Nanobody variants against a betaproteobacterial ribosomal subunit interface protein

Target sequence: MKIDIRSQGITVSDDLREHIERCVNFGLDWAEHDVDRIVVSLSDINGPRGGNDKRCHLRIPLSRMRDVVIEEVACDLQAAIAHAVDRAAGSLERSLSRQREFGPTPVFSAEE

Starting nanobody (VHH): EVQLVESGGGLVQAGGSLRLSCVASGITVSTARLAWYRQPPGNERDWVATILPLGTYYADSVKGRFTVSRDNAKNTLYLQMNSLEPEDTATYYCWDFRNGIWGQGTLVTVSS

Predicted complex (target, then binder):
Amino acid sequence: MKIDIRSQGITVSDDLREHIERCVNFGLDWAEHDVDRIVVSLSDINGPRGGNDKRCHLRIPLSRMRDVVIEEVACDLQAAIAHAVDRAAGSLERSLSRQREFGPTPVFSAEE
Amino acid sequence: EVQLVESGGGLVQAGGSLRLSCVASGITVSTARLAWYRQPPGNERDWVATILPLGTYYADSVKGRFTVSRDNAKNTLYLQMNSLEPEDTATYYCWDFRNGIWGQGTLVTVSS
């Protein structure tokens, strides 16, 4: 699984990169045949003013259904990433289950 | 507090069978996202199988030989391993995706 990490206003240290990779791999290994790539975009909502909110935007591109899109905002970036992957795994399972049962539908699958 | 405790490992001859258990506390196994991973001696942890609320998923290397199941009354996850091969030798870990928690592991040794 390829992980594309993007950031704005946040430095992606080696430790943060390892955290993202562990969350994504352990959270999504079960979907290795359905997911080739995941895009993780991180941003600092409050900037240098001393606010604590960080944003994790997570997109799973899919060829036969709508992409899974999850957004988490939290003061703890590592927690936001873990929670975003958890929600993405759940959304992906539900979308794949519907696809097998009924076939493709026009859906906004990232919203729950 | 969330805890996972693996058991059932041991020494078994090639072609044999073994059933591993993962007893959970602090989470409800029937609705949890849980997985089995294994770590061969001197190597990284490899994904084995994942059980989600809607389905069960297996790595290609164990498909058809291993079966994951739940016992909701005992809040326990099982891994039934059949047709064991020497390359199945590893420490087996139970993983809870939501809380990011591993068990302590149980060693399986398959002799030729």
């Amino acid at each position: 699984m390829k992980i594309d990490i993007r950031s704005q206003g946040i430095t992606v240290s080696d430790d943060l990169r390892e955290h993202i990779e562990r969350c994504v791999n352990f959270g999504l290994d079960w979907a290795e045949h359905d997911v080739d790539r995941i895009v993780v975009s991180l941003s600092d909502i409050n900037g240098p003013r001393g606010g604590n909110d960080k944003r994790c935007h997570l997109r799973i591109p899919l060829s036969r259904m709508r992409d899974v899109v999850i957004e988490e905002v939290a003061c703890d970036l590592q927690a936001a990433i873990a929670h975003a992957v958890d929600r993405a795994a759940g959304s992906l399972e539900r979308s794949l289950s519907r696809q097998r049962e009924f076939g493709p539908t026009p859906v906004f699958s990232a919203e729950e | 507090e969330v805890q996972l405790v693996e058991s059932g490992g041991g020494l078994v001859q090639a072609g044999g069978s073994l059933r591993l258990s993962c007893v959970a506390s602090g989470i409800t196994v029937s609705t949890a996202r849980l997985a089995w991973y294994r770590q061969p001696p001197g190597n990284e942890r490899d994904w084995v199988a994942t059980i989600l609320p809607l389905g069960t998923y297996y790595a290609d290397s164990v498909k058809g030989r291993f079966t994951v199941s739940r016992d909701n009354a005992k809040n326990t996850l099982y891994l039934q391993m059949n047709s064991l091969e020497p390359e199945d030798t590893a420490t087996y870990y139970c993983w809870d995706f939501r809380n990011g928690i591993w068990g302590q592991g149980t060693l399986v040794t398959v002799s030729s």

The site on the ribosomal subunit interface protein was largely helical, with an aromatic patch at target Phe26 and Trp30 beside the charged target residues Asp86, Glu93 and Arg94. Binder Tyr37, Trp95, Phe97 and Trp102 gathered around target Phe26, while binder Trp47, Thr50, Leu52 and Tyr57 lay against target Trp30. Numbering is sequential along each chain, not by an antibody scheme, and residues are the binder's unless assigned to the target.

Nothing was measured at the bench; all structures and effects on binding were computed. Each variant was made from, and compared with, the best design so far, called the parent.

1. Leu52Tyr with Phe97Ser greatly reduced predicted binding. In the parent, Leu52 of CDR2 rested against target Trp30 and Glu93, and Phe97 of CDR3 against target Phe26 and Gly27. The variant could not be placed reliably. Crowding at 52 and lost nonpolar surface at 97 were both plausible causes, but could not be separated.

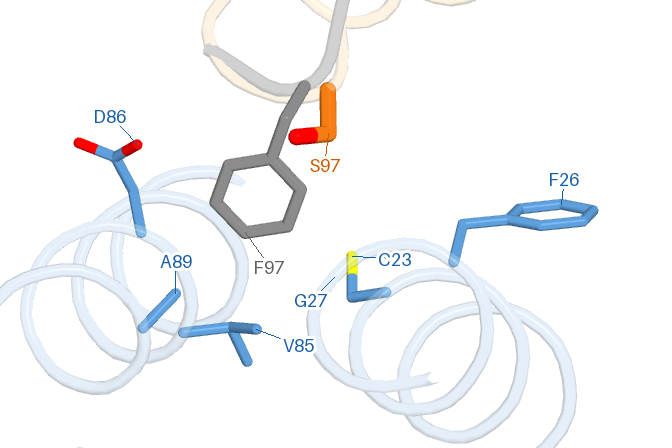
Phe97Ser overlaid on the parent's pose near target Phe26, Gly27 and Val85, with the old side chain gray, the new one orange and target residues blue. These views use one predicted model apiece and draw its polar contacts as dashes; the text follows the consensus of the predictions, so the two can differ.

2. Thr50Tyr was far inferior by the score. The small CDR2 threonine had touched target Trp30, and no dependable pose emerged with tyrosine. There was probably too little room for a large ring beside the indole.

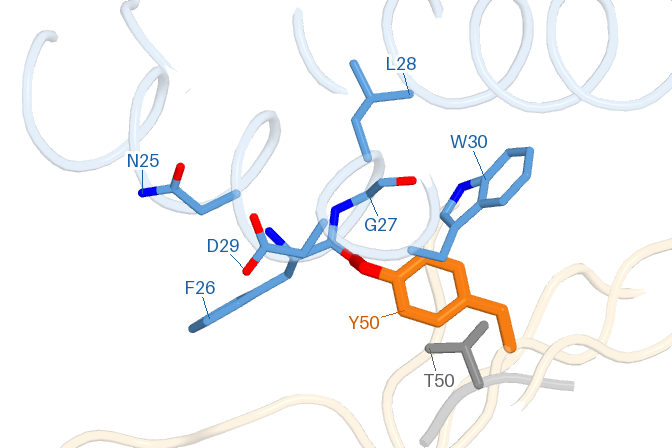
Thr50Tyr beside target Phe26, Asp29 and Trp30.

3. With Thr50Ile, computed binding went down. Isoleucine still met target Trp30, but the binder shifted: Tyr37 lost its hydrogen bond to target Asp29, and Tyr57 left target Trp30 for target Glu93. Even modest extra bulk, or loss of the hydroxyl, appeared to disturb the fit.

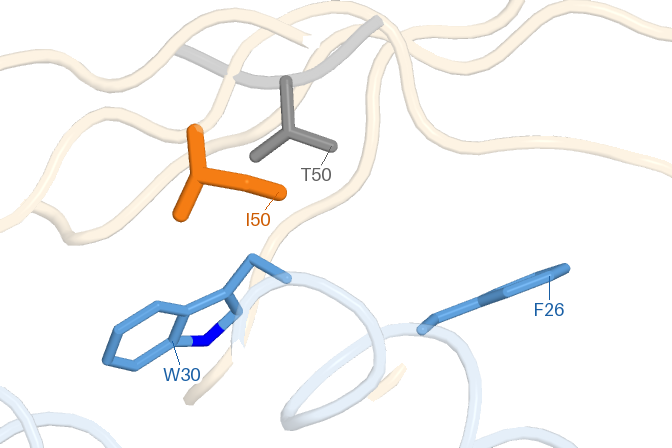
Thr50Ile with target Phe26 and Trp30.

4. Leu54Asn left predicted binding essentially unchanged, and the parent was kept. This CDR2 leucine had lain along target Glu93, Arg94 and Ser97. Asparagine retained the backbone hydrogen bond to target Glu93 and added a side-chain bond, but no longer touched target Arg94, and Gly55 lost its backbone bond to target Glu93. The gain and losses may have cancelled.

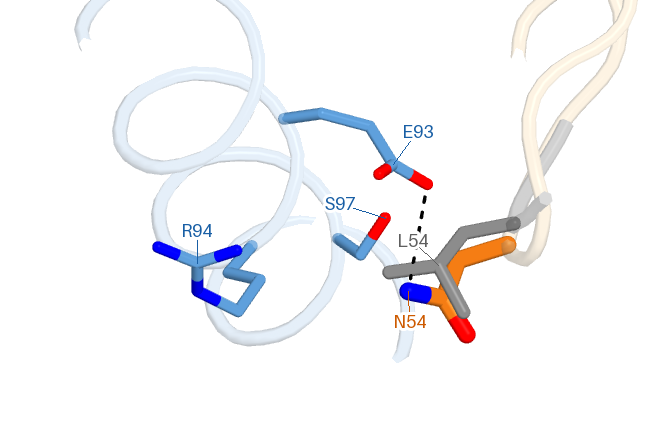
Leu54Asn near target Glu93, Arg94 and Ser97.

5. Pro53Glu increased predicted affinity and was carried forward. Proline in CDR2 had only grazed target Glu93, whereas glutamate formed a backbone hydrogen bond to it and a salt bridge with target Arg94. Tyr57 also gained packing and a hydrogen bond with target Glu93, while Phe97 came off target Phe26. The new polar contacts apparently outweighed the cost of bringing a carboxylate close to target Glu93.

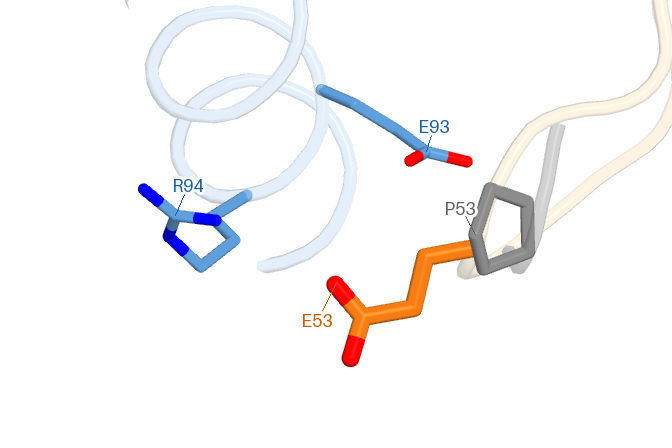
Pro53Glu with target Glu93 and Arg94.

6. Computed binding went down sharply with Arg33Thr. In CDR1, Arg33 had formed a salt bridge with target Asp86, despite lying near the like charge of target Arg94. The variant had no trustworthy pose, but a short, neutral threonine could not be expected to replace that ion pair.

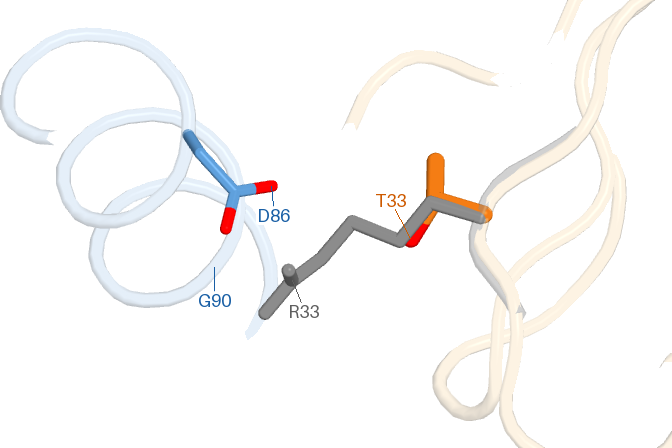
Arg33Thr superimposed on the parent's pose, with target Asp86 and Gly90.

7. Tyr57Phe was inferior by the score. The CDR2 ring stayed against target Trp30, but without the hydroxyl it lost both its hydrogen bond and its packing with target Glu93. The salt bridge from Glu53 to target Arg94 also disappeared, suggesting that the hydroxyl helped hold the loop against the helix.

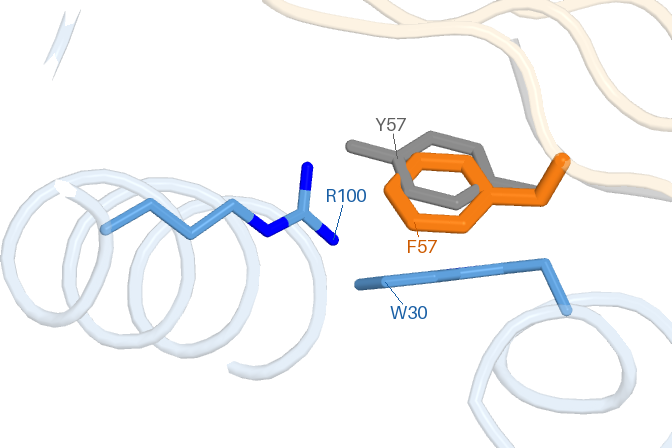
Tyr57Phe near target Trp30 and Arg100, with the parent overlaid on the variant's pose.

8. Predicted affinity decreased with Leu54Ser. Serine added a side-chain hydrogen bond to target Glu93 but gave up leucine's contact with target Arg94, and Glu53 lost its salt bridge to that arginine. Asp60 also came near the like charge of target Glu32. New contacts between Tyr57 and target Arg100 evidently did not compensate.

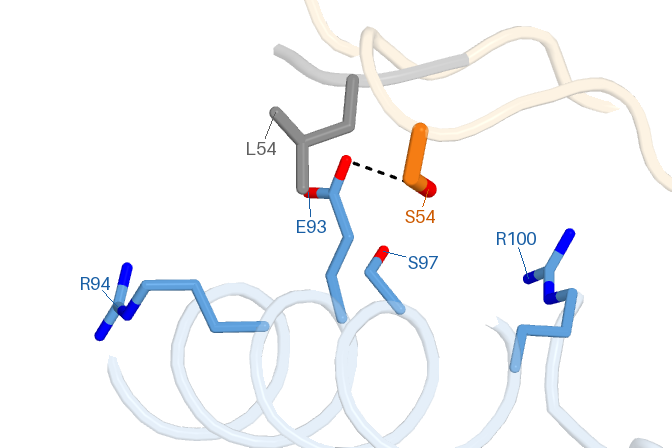
Leu54Ser among target Glu93, Arg94, Ser97 and Arg100.

9. Tyr57Ser with Phe97Met was far inferior by the score. Methionine kept phenylalanine's contact with target Gly27. Serine bonded to the backbone of target Trp30, but lost tyrosine's packing there and its hold on target Glu93. The binder moved, with Thr56 and Arg70 reaching the target's C-terminal stretch and Tyr37 losing its bond to the backbone of target Phe26. Neither edit could be blamed alone.

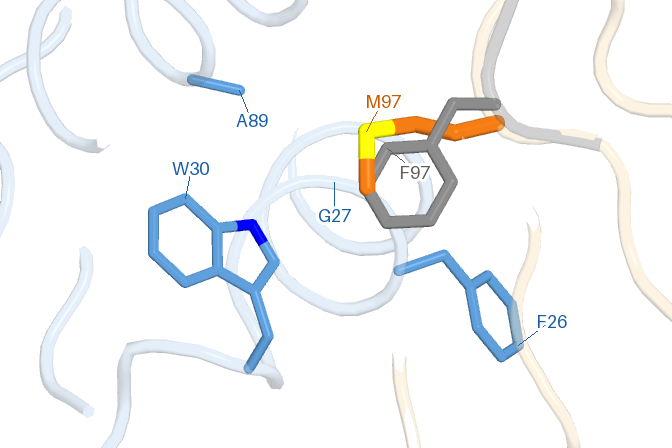
Phe97Met near target Phe26, Gly27 and Trp30, with the parent overlaid on the variant's pose.

10. Arg33Asn greatly reduced predicted binding. No reliable pose was found once the arginine that paired with target Asp86 was gone. An amide served no better than threonine's hydroxyl, which suggested that this position needed positive charge, reach or both.

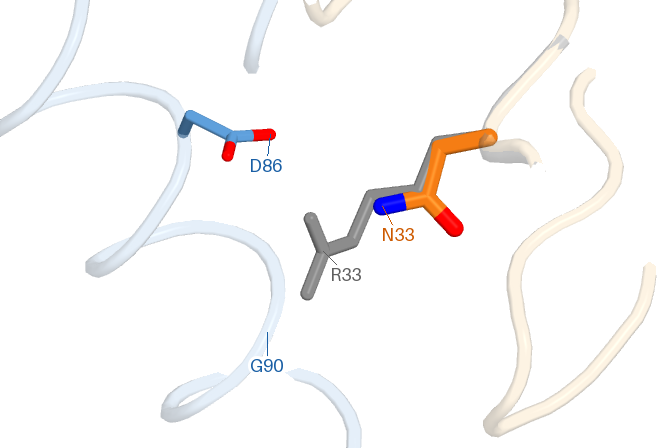
Arg33Asn superimposed on the parent's pose, beside target Asp86 and Gly90.

11. With Tyr57Gln, predicted affinity decreased. Glutamine still leaned on target Trp30 but no longer engaged target Glu93. Although it can donate hydrogen bonds, it probably lacked the rigid span that positioned tyrosine's hydroxyl.

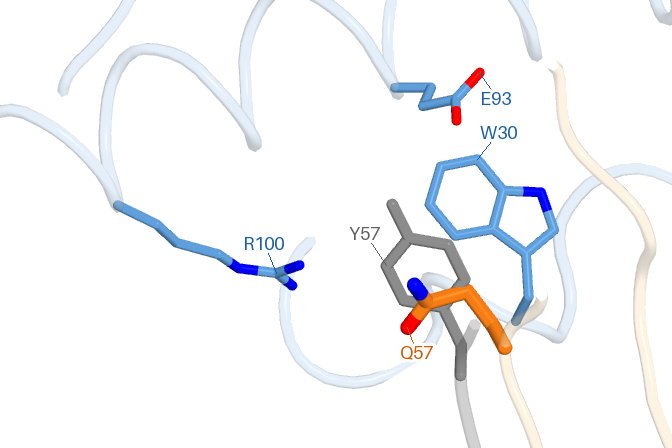
Tyr57Gln with target Trp30, Glu93 and Arg100.

12. Tyr57Asn sent computed binding down. Asparagine touched target Trp30 and bonded to its backbone, and Phe97 gained contact with target Val85. The link from position 57 to target Glu93 was again missing, a likely common cause for the phenylalanine, glutamine and asparagine results.

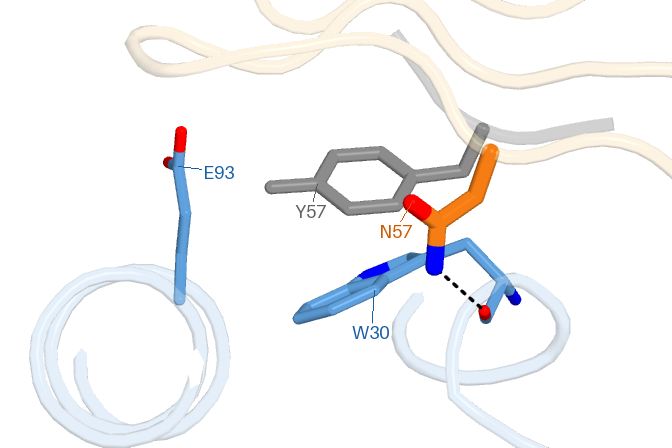
Tyr57Asn with target Trp30 and Glu93.

13. Phe97Ile greatly improved predicted binding, and this variant became the parent. Phenylalanine had been resting only on target Gly27, while isoleucine reached target Val85 and Asp86 as well. Tyr37 gained packing against target Asp29, and Glu53 no longer sat close to the charge of target Glu93. The compact, branched side chain seemed to fit between the helices better than a flat ring.

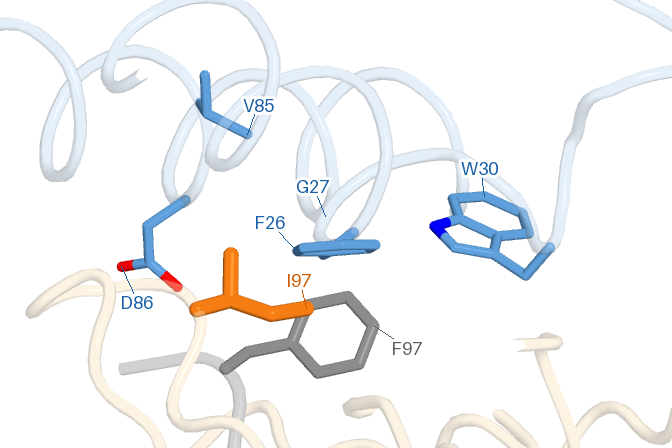
Phe97Ile among target Phe26, Gly27, Val85 and Asp86.

14. Ala35Asp with Ile97Val caused a large decrease in predicted affinity. Ala35 of CDR1 had sat at the edge of target Phe26, and Ile97 against target Gly27, Val85 and Asp86. The variant's placement was uncertain. A carboxylate buried near the aromatic patch could have been costly, as could valine's shorter reach, but neither was tried alone.

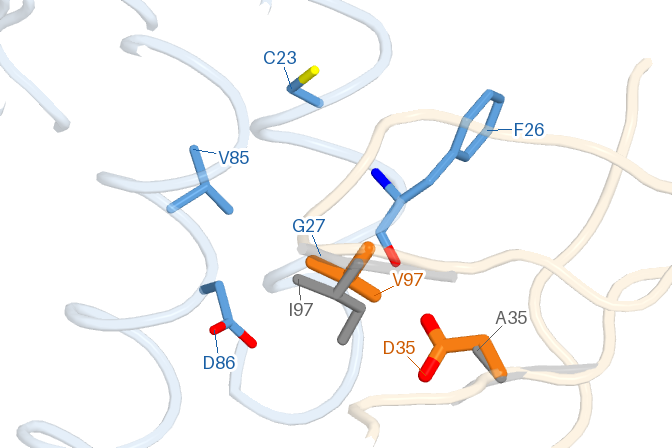
Ala35Asp and Ile97Val overlaid on the parent's pose, with target Phe26, Gly27, Val85 and Asp86.

15. Computed binding went down steeply for Tyr57Leu with Arg98Trp. Tyr57 had spanned target Trp30 and Glu93, while Arg98 of CDR3 had touched target His83 and formed a salt bridge with target Asp86. Leucine lacked the hydroxyl, and tryptophan traded charge for rigid bulk. With no credible pose, their separate effects remained unknown.

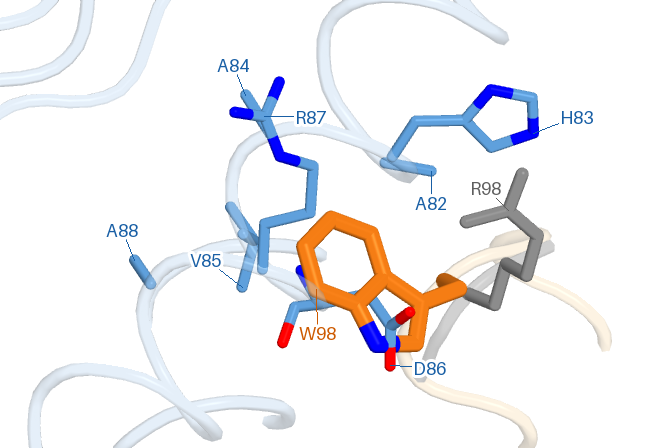
Arg98Trp overlaid on the parent's pose, near target Ala82, His83 and Asp86.

16. Leu54Lys with Gly100Ala was superior by the score, and both edits were carried forward. Lysine preserved the backbone bond to target Glu93 and the packing along target Glu93 and Arg94, adding contact with target Ser97. In CDR3, glycine had just brushed target Ala82, and alanine also lightly touched target His19 and Cys23. Either lysine's length or the added methyl group could have supplied the gain.

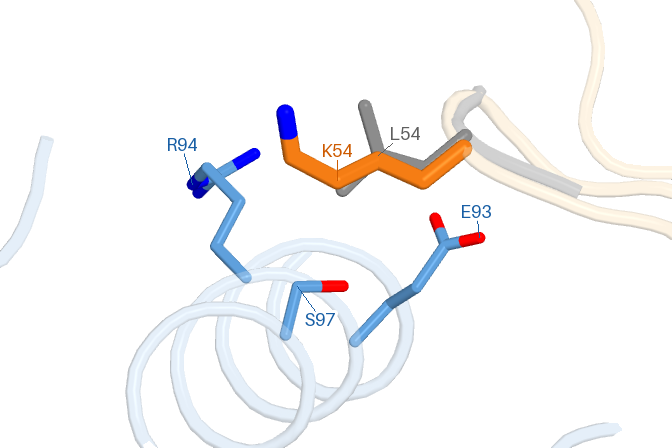
Leu54Lys alongside target Glu93, Arg94 and Ser97.

17. Predicted binding was about unchanged by Arg98Gly, which was not kept. Glycine gave up the packing on target His83 and Asp86 and the salt bridge to the latter. Tyr37 also lost a bond to the backbone of target Asn25, and Lys54 came off target Ser97. The contacts did not explain this tolerance, though Arg33 may have been partner enough for target Asp86.

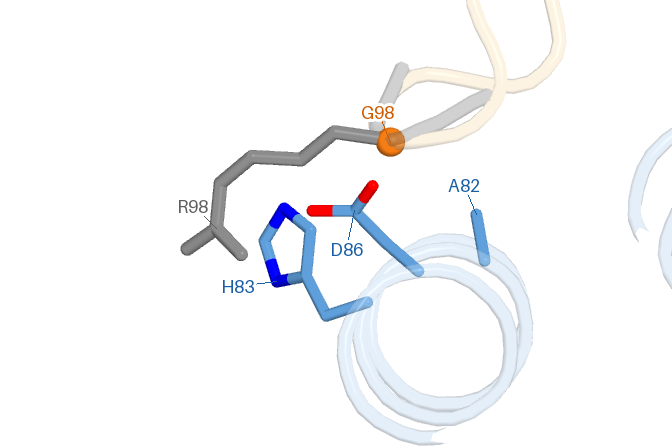
Arg98Gly with target Ala82, His83 and Asp86.

18. Glu53Arg with Lys54Ser was roughly level by the score, so the parent stayed. Arginine lost glutamate's backbone bond to target Glu93 and salt bridge with target Arg94. Serine lost lysine's packing, but kept its backbone bond to target Glu93 and added a side-chain bond. The contacts accounted poorly for the result, which cautioned against treating the Glu53 salt bridge or a long side chain at 54 as essential.

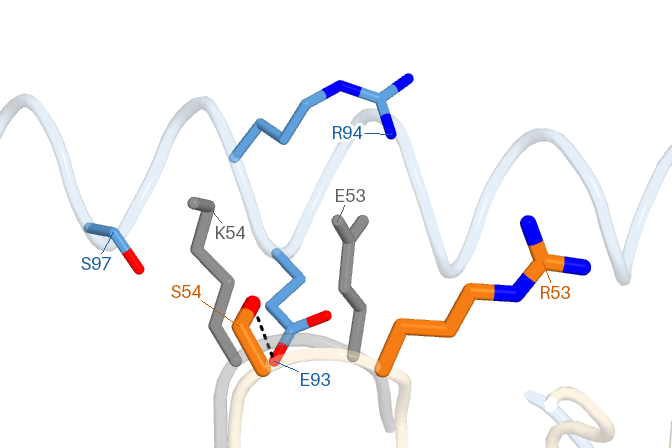
Glu53Arg and Lys54Ser near target Glu93, Arg94 and Ser97.

19. Leu52Arg markedly decreased predicted affinity. Arginine retained leucine's contacts with target Trp30 and Glu93, reached target Ala89 and formed a salt bridge with target Glu93. However, the binder shifted, and Arg33 and Tyr37 lost their bonds to the backbones of target Asp86 and Asn25, respectively. The new ion pair seemed to come at the expense of the wider fit.

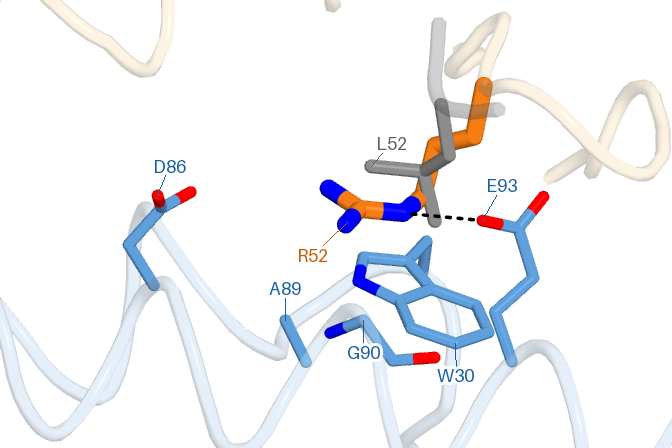
Leu52Arg among target Trp30, Asp86, Ala89 and Glu93.

The best design was variant 16, carrying Pro53Glu, Leu54Lys, Phe97Ile and Gly100Ala. It was far superior to the start by the score, and its interface was modelled with confidence.

Final sequence: EVQLVESGGGLVQAGGSLRLSCVASGITVSTARLAWYRQPPGNERDWVATILEKGTYYADSVKGRFTVSRDNAKNTLYLQMNSLEPEDTATYYCWDIRNAIWGQGTLVTVSS

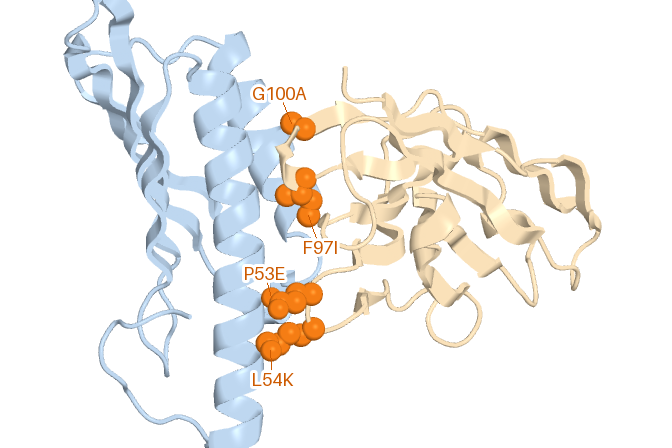
The final complex, with the target pale blue, the binder pale orange and the side chains changed from the start as orange spheres.

The predictions favored a binder that covered the target's aromatic patch and held the charged helix beside it. Tyr37, Trp95 and Trp102 lay against target Phe26, and Trp47 against target Trp30, although none of these binder residues was varied. The clearest preferences were arginine at 33 to pair with target Asp86, isoleucine at 97 to fit against target Gly27, Val85 and Asp86, and tyrosine at 57 to join target Trp30 and Glu93 through ring and hydroxyl. Glu53 and Lys54 suited target Glu93 and Arg94, but arginine with serine did about as well, and position 98 tolerated glycine.

The predictions disfavored larger side chains in place of Thr50 or Leu52, short neutral residues at 33, and replacements at 57 that let go of target Glu93. An acid at 35 and tryptophan at 98 were also suspect, though only from paired edits.